A methionine near the end of the target's chain sits at the heart of this binding site, with side chains from both of the binder's helices gathered around it. It belongs to a short helix rich in leucines and acidic residues. Elsewhere, the site takes in the target's N-terminal helix, an arginine-rich loop and several strands.

The target is a Hyphomicrobiales protein containing a bacteriophage T4 Gp32 single-stranded DNA-binding domain: MALSPALAALVKGAKNKYSRNNSRSVKLKEGKTTVRILQPKPDEKFWADLGVHWIKMEKNGKPVAVVGCRDVVNDEPCPICQAIEKAAHAATDDDSLAIIKEWKAKKSVLVNALIRSGSDASEDPVVLEMTPTTFGTILSMAEQYGDETNIFDAKTGIDFVIERKGKGLDTEYTVMPSLKPNPVPASALEKCVDLDEFIEKEFFRGDETKALNAITQMTGISVPAIGRSTSALLTSAAASVAEEVEETPEVVATPATAKATVTKPKPAPVEEAKPASKGDDFGAVIDEEDMDSILSELEGL

The starting design is a two-helix minibinder of 69 residues: MSEAEKLERNERIIDLIPRLDVAYRNRMDYYDYLDRKGDEDPDEVIEMMEEAERQFNSIMDKAFEKMMQ

Folding the sequences together gives this model.
Amino acid sequence: MALSPALAALVKGAKNKYSRNNSRSVKLKEGKTTVRILQPKPDEKFWADLGVHWIKMEKNGKPVAVVGCRDVVNDEPCPICQAIEKAAHAATDDDSLAIIKEWKAKKSVLVNALIRSGSDASEDPVVLEMTPTTFGTILSMAEQYGDETNIFDAKTGIDFVIERKGKGLDTEYTVMPSLKPNPVPASALEKCVDLDEFIEKEFFRGDETKALNAITQMTGISVPAIGRSTSALLTSAAASVAEEVEETPEVVATPATAKATVTKPKPAPVEEAKPASKGDDFGAVIDEEDMDSILSELEGL
Amino acid sequence: MSEAEKLERNERIIDLIPRLDVAYRNRMDYYDYLDRKGDEDPDEVIEMMEEAERQFNSIMDKAFEKMMQ
Repeated sequence: MALSPALAALVKGAKNKYSRNNSRSVKLKEGKTTVRILQPKPDEKFWADLGVHWIKMEKNGKPVAVVGCRDVVNDEPCPICQAIEKAAHAATDDDSLAIIKEWKAKKSVLVNALIRSGSDASEDPVVLEMTPTTFGTILSMAEQYGDETNIFDAKTGIDFVIERKGKGLDTEYTVMPSLKPNPVPASALEKCVDLDEFIEKEFFRGDETKALNAITQMTGISVPAIGRSTSALLTSAAASVAEEVEETPEVVATPATAKATVTKPKPAPVEEAKPASKGDDFGAVIDEEDMDSILSELEGL
Repeated sequence: MSEAEKLERNERIIDLIPRLDVAYRNRMDYYDYLDRKGDEDPDEVIEMMEEAERQFNSIMDKAFEKMMQ
């Protein structure tokens, strides 16, 4: 049966809005990955700084909110950072303080890149996510050779071999430049993603109030209404309040979170998740649904 | 099924789609958190993300098929 023109337009709009193909940043797998960092426009900044607040209410729980840090991303006052600092100053016990410190922005750097090695190799660019330290090493190489060459240039630029070793606290990255220039076709540069738009779409989804409410609920601290009143109260002074989080490239993994249960099987959330995990964990607390419950509702229509 | 019943069914299916998107994003956010935490094998986390994407697309396909009935 053909859809009416109005319904067909709604369905097409929904598919475009909710498309999931190639919409996530790429993270480096364990082992060696050869990458080609892209500079889509000559003489322009080609990377973006990303900071993300992961707000959880329980020490070993999953986050209830994920929000970009306005300070890291836009050099603007960030209400989440302000709430974190206020909560940290007011904390009366070590367990609460530990959770509050984990809410600090996790920093990374995004670039457009080609993956040159492994099963993920492609001539289509991806958004590659790196630690600030790893990208800083690459920039130091660029500075060192800058009198002779631009190591990101489309014609004369080079590949980098980035090796990830270890897990959790033991994670290490090393960067080795390739010795040969490896040109990039113009078509790859044309396909590069606007990193600012990517960050806005993925990390500024309107969840800031949810994050602040969760902070208030967990800490018992009344946070002022966010936005204008917080900004007005802490105008120039608040700009200096954001404390940079000095963390290892990844969040520190505790031995307890290395439970083999996650490393062994894929969680296969389709087959397994619906019978057990929703009844005995964090999933039932809130307004959140899972995909299995929605599938069941769809099948009953 | 009457045309009125089909229209009502299809409106309900369309209303599921934003809810499916939220569910998918929440699951993917959790997997992204696990990857950044670093406790898990990164290849296994990537596989979980890929499986969640397949499930999302499968449910979307079923929704569209059902609206065609």

All the structures and binding outcomes here come from computation, not from experiment. Each variant is built on and compared with the template, the best design so far. Edits always refer to the binder.

The first variant, Lys6His + Arg12Val + Asn26Gly, ranks about the same as the starting design, which remains the template. His6 gives up a contact with the target's Met1, while Val12 rests on the target's Leu301 as the arginine did. Position 26 only grazes the target either way.

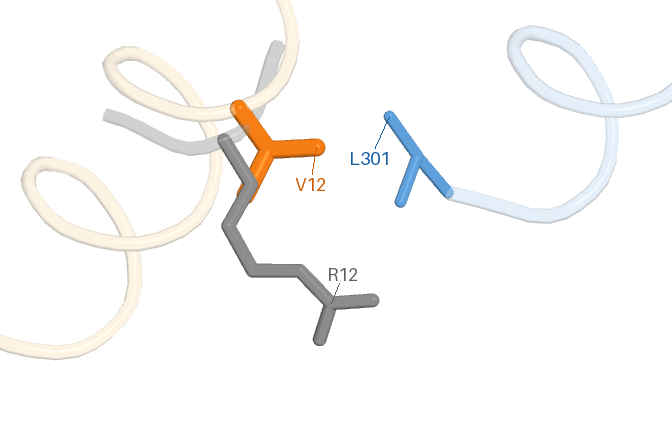
Arg12Val beside the target's Leu301, with the old side chain gray, the new one orange and target residues blue. Dashes in these pictures mark polar contacts in a single prediction; the text goes by what most predictions agree on, which may be fewer bonds.

Lys37Gln + Ile46Glu + Met48Glu also leaves the ranking essentially unchanged and is not kept. Gln37 removes a positive charge near the target's Lys56. Glu46 forms a salt bridge with the target's Lys29 but sits near its Asp120, so attraction and repulsion may cancel. Position 48 makes no lasting contact.

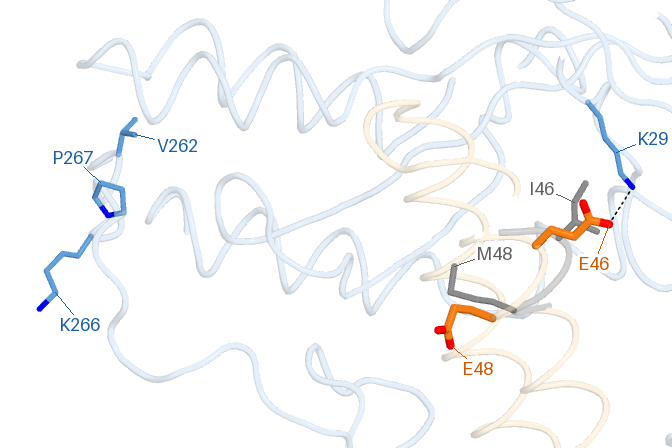
Ile46Glu and Met48Glu, with the target's Lys29, Val262, Lys266 and Pro267.

Ile17Met + Ala23Val + Arg36Phe ranks better and becomes the template. Met17 stays on the target's Tyr18, and Val23 adds the target's Asp287 to its contacts with Asp290 and Met291. Arg36 had touched the target's Trp54 and paired with Glu129, but lay close to the positive Lys27. Phe36 instead leans on the target's Lys106, whose long carbon chain suits an aromatic ring. Less repulsion and fuller packing could both help, though no single edit can take the credit.

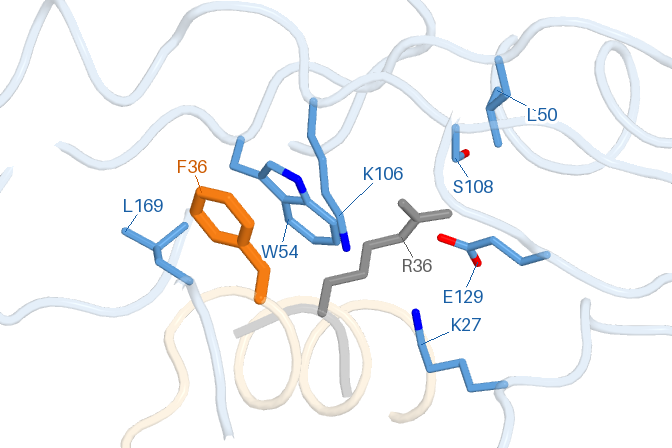
Arg36Phe among the target's Lys27, Trp54, Lys106 and Glu129.

With Arg12Glu + Lys62Glu, the design ranks far worse and has no reliable pose. Arg12 had lain against the target's Leu301, and Lys62 had brushed its Leu295, Leu298 and Glu299. Since valine was tolerated at position 12, the likelier problem is adding negative charge beside an already acidic helix.

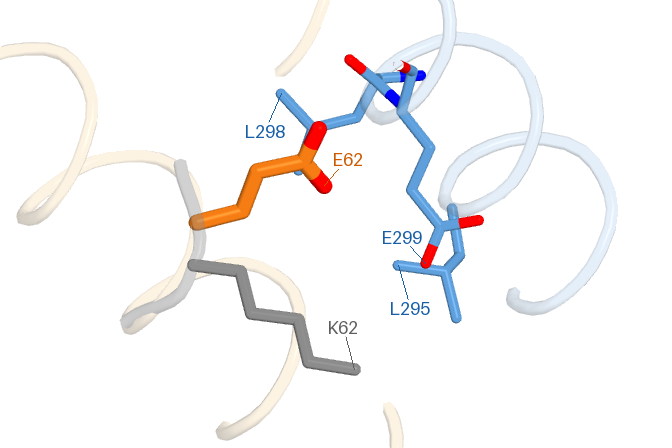
Lys62Glu laid onto the template's pose, near the target's Leu295, Leu298 and Glu299.

Asp21Glu + Tyr24Trp + Phe56Trp ranks worse. All three original side chains met the target's Arg20, Asp21 through a salt bridge, and none of the replacements does. Glu21 and Trp56 turn to the target's Tyr18 and nearby loop residues, while Trp24 keeps Met291 but loses a hydrogen bond to Ser23. The larger side chains may fit poorly around the arginine.

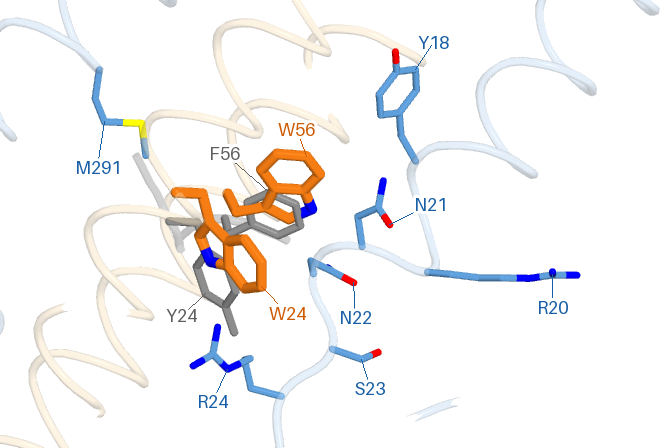
Tyr24Trp and Phe56Trp, with the target's Tyr18, Arg20, Asn22 and Met291.

The ranking is also worse for Pro18Glu + Asn26Leu. Glu18 touches the target's Tyr18 as the proline did, and Leu26 reaches the target's Phe282, so the local contacts offer no explanation. Farther away, the binder's Lys66 loses hydrogen bonds to the backbone of the target's Leu298 and Glu299, which may contribute.

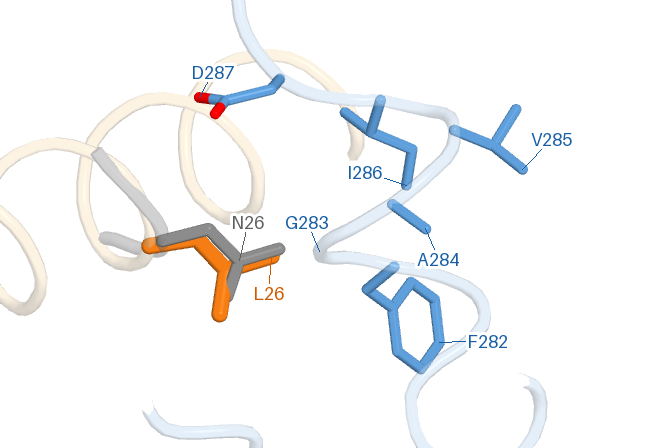
Asn26Leu near the target's Phe282, Ile286 and Asp287.

Glu11Lys + Phe56Tyr ranks level with the template and is set aside. Position 11 only skims the target's Leu10 with either charge. Tyr56 keeps the target's Arg20, touches Met291 and adds a hydrogen bond to the backbone of Tyr18, without a net gain.

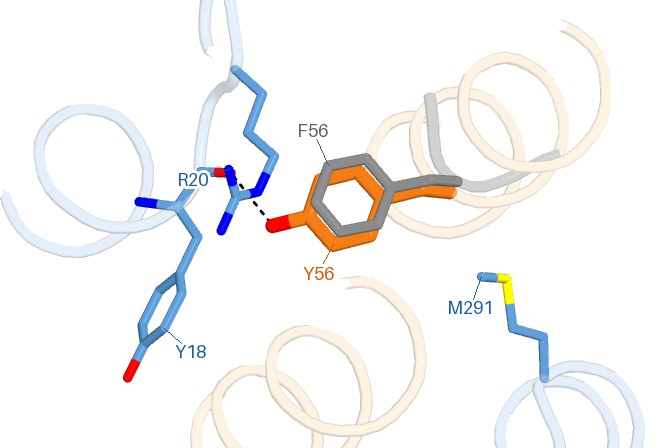
Phe56Tyr with the target's Tyr18, Arg20 and Met291.

Met17Leu + Lys66Trp ranks worse. Leu17 still sits on the target's Tyr18, so the clearer change is at position 66. The lysine had hydrogen-bonded to the backbone of the target's Leu298, Glu299 and Leu301, whereas tryptophan hardly reaches Leu301. A flexible, positive side chain probably suits the exposed carbonyls at this helix end.

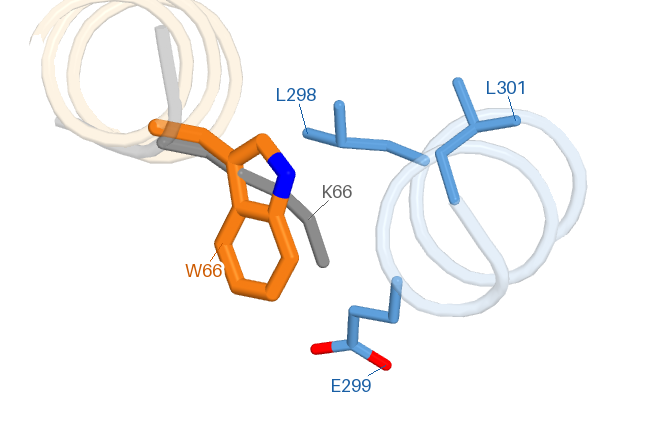
Lys66Trp beside the target's Leu298, Glu299 and Leu301.

Glu11Arg + Met17Gln + Asn26Arg yields another design that ranks worse. Arg11 finds no stable partner, and Gln17 offers the target's Tyr18 a more polar surface. Arg26 pairs with the target's Asp287 but approaches its Lys210. The binder's Tyr24 and Asp35 also lose polar contacts, leaving several possible causes.

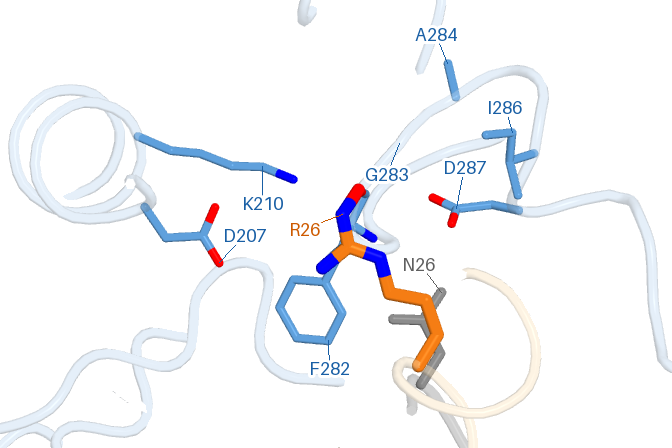
Asn26Arg with the target's Lys210, Phe282 and Asp287.

Glu3Asp + Glu50Met + Met60Gly ranks far worse, and each edit takes something away. The shorter Asp3 drops a hydrogen bond to the target's Ser4, Met50 cannot keep the salt bridge to the target's Lys29, and Gly60 has no side chain to cover the target's Tyr18. Glycine may also destabilize the binder's second helix.

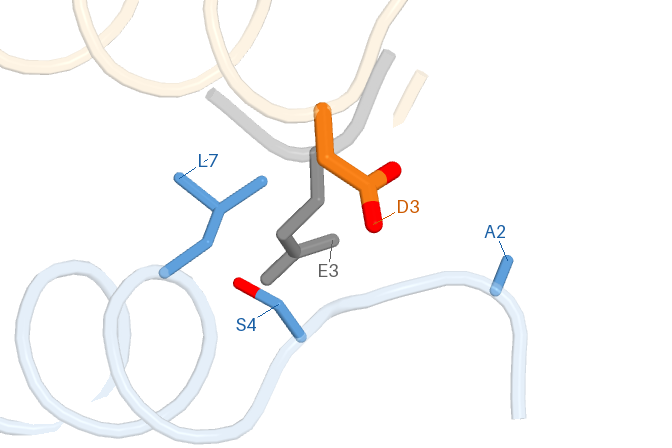
Glu3Asp near the target's Ala2, Ser4 and Leu7.

The variant Asp29Gln + Gln55Thr + Met68Phe likewise ranks far worse. Neutral Gln29 forfeits salt bridges to the target's Arg24 and Arg205. Thr55 stays on the target's Met291 without the hydrogen bond to Asp292, and Phe68 keeps the target's Leu3 but loses Val11. The binder's Asp21 also parts from the target's Arg20, so lost charge pairing is a plausible cause.

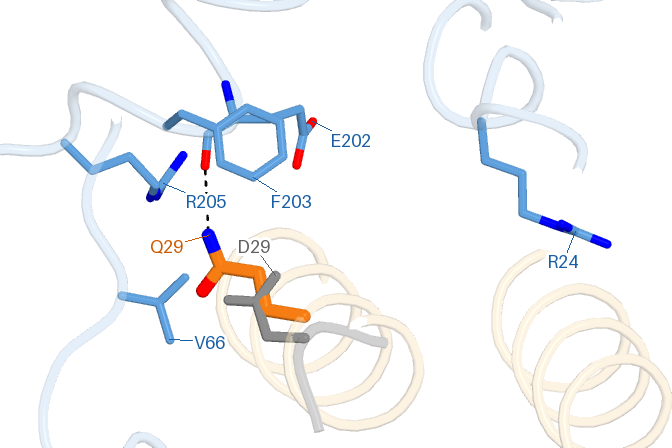
Asp29Gln with the target's Arg24, Val66 and Arg205.

Tyr33Phe + Glu50Gln + Ile59Arg ranks far worse, with no dependable placement on the target. Phe33 lacks the hydroxyl that bonded to the target's Lys56, and Gln50 lacks the charge that paired with its Lys29. Arg59 puts a charge where isoleucine nestled against the target's Met291 and Leu295. Any of these could be costly.

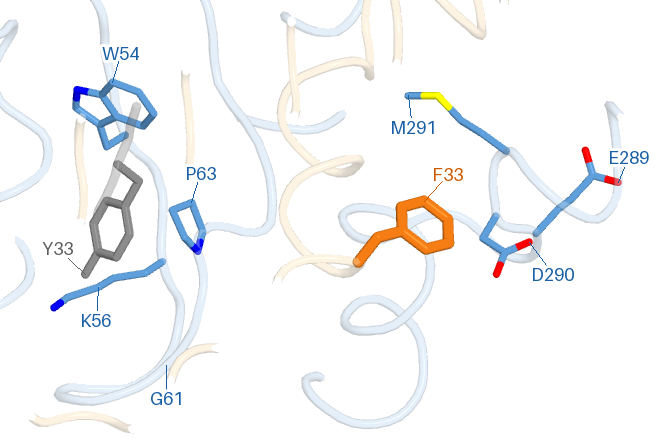
Tyr33Phe laid onto the template's pose, with the target's Trp54, Lys56 and Pro63.

For Ile13Met + Arg25Asp + Phe64Glu, the ranking is again far worse and the pose uncertain. Ile13 had contacted the target's Leu298 and Leu301, and Phe64 its Ala14 and Lys15, where glutamate would be a poor substitute for nonpolar packing. Asp25 looks attractive near the target's Arg20 and Arg205, but gives up the long side chain that lay against Arg205.

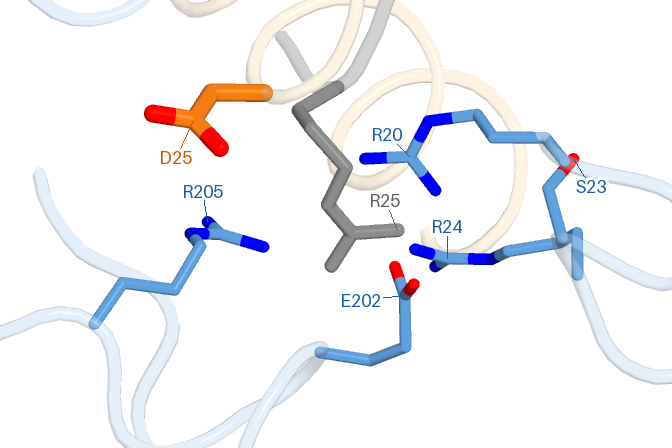
Arg25Asp laid onto the template's pose, near the target's Arg20, Glu202 and Arg205.

Gln55Tyr + Phe56Tyr ranks better and takes over as the template. Tyr55 preserves the contact with the target's Met291 and the hydrogen bond to Asp292, and now packs against Asp292 too. Tyr56 again bonds to the backbone of the target's Tyr18. Elsewhere, the binder's Tyr31, Leu34 and Glu40 pick up the target's Phe282. Phe56Tyr brought no gain alongside Glu11Lys, which suggests that Tyr55, or the pairing, matters here.

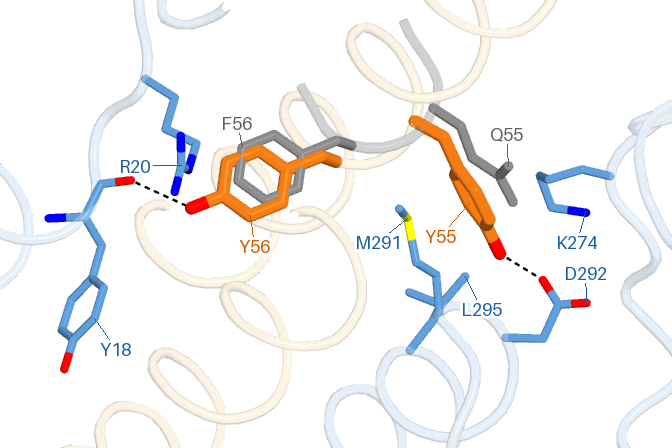
Gln55Tyr and Phe56Tyr, with the target's Tyr18, Arg20, Met291 and Asp292.

Tyr24Asn + Arg25Asp ranks far worse, and its position on the target is unresolved. Asparagine removes the ring that met the target's Arg20 and Met291. Arg25, despite its positive neighbors, had hydrogen-bonded to the backbone of the target's Lys201 and Glu202. Both variants containing Asp25 fare badly, though neither tests it alone.

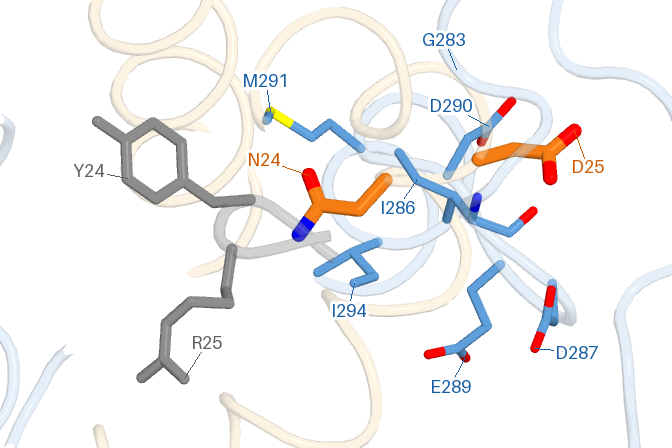
Tyr24Asn + Arg25Asp laid onto the template's pose, with the target's Asp290, Met291 and Ile294.

The best design overall carries Ile17Met + Ala23Val + Arg36Phe + Gln55Tyr + Phe56Tyr. It ranks far better than the start, and its interface is predicted with confidence.

Its sequence is: MSEAEKLERNERIIDLMPRLDVVYRNRMDYYDYLDFKGDEDPDEVIEMMEEAERYYNSIMDKAFEKMMQ

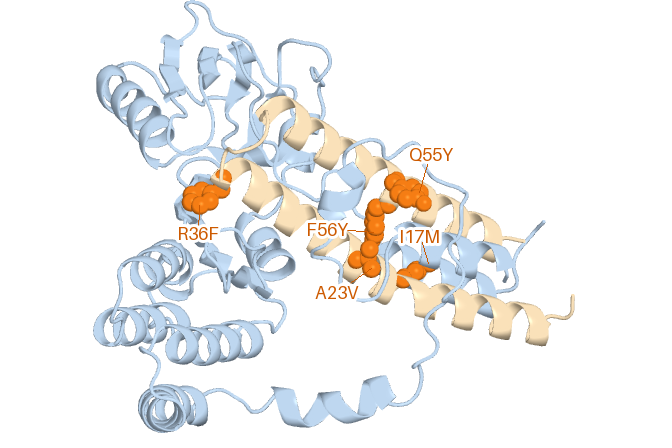
The final complex, with the target pale blue, the binder pale orange and side chains that differ from the start as orange spheres.

The predictions favor a binder that surrounds the target's Met291 and neighboring leucines with nonpolar or aromatic side chains, here Ile13, Leu20, Val23, Tyr24, Tyr55 and Ile59. The target's N-terminal helix takes similar packing from Met17, Met60 and Phe64, while Phe36 rests on the target's Lys106. Tyrosines at binder positions 33, 55 and 56 combine packing with hydrogen bonds.

Charge is favored in specific places: acids at binder positions 21, 29 and 50 for the target's Arg20, Arg24, Arg205 and Lys29, and Lys66 and Arg25 for exposed target backbone. Since the edits came in groups, the cautions are inferences. The predictions argue against new acids facing the acidic helix, charges in nonpolar patches, tryptophans crowding the target's Arg20, and reversing a charge simply because a like charge is nearby.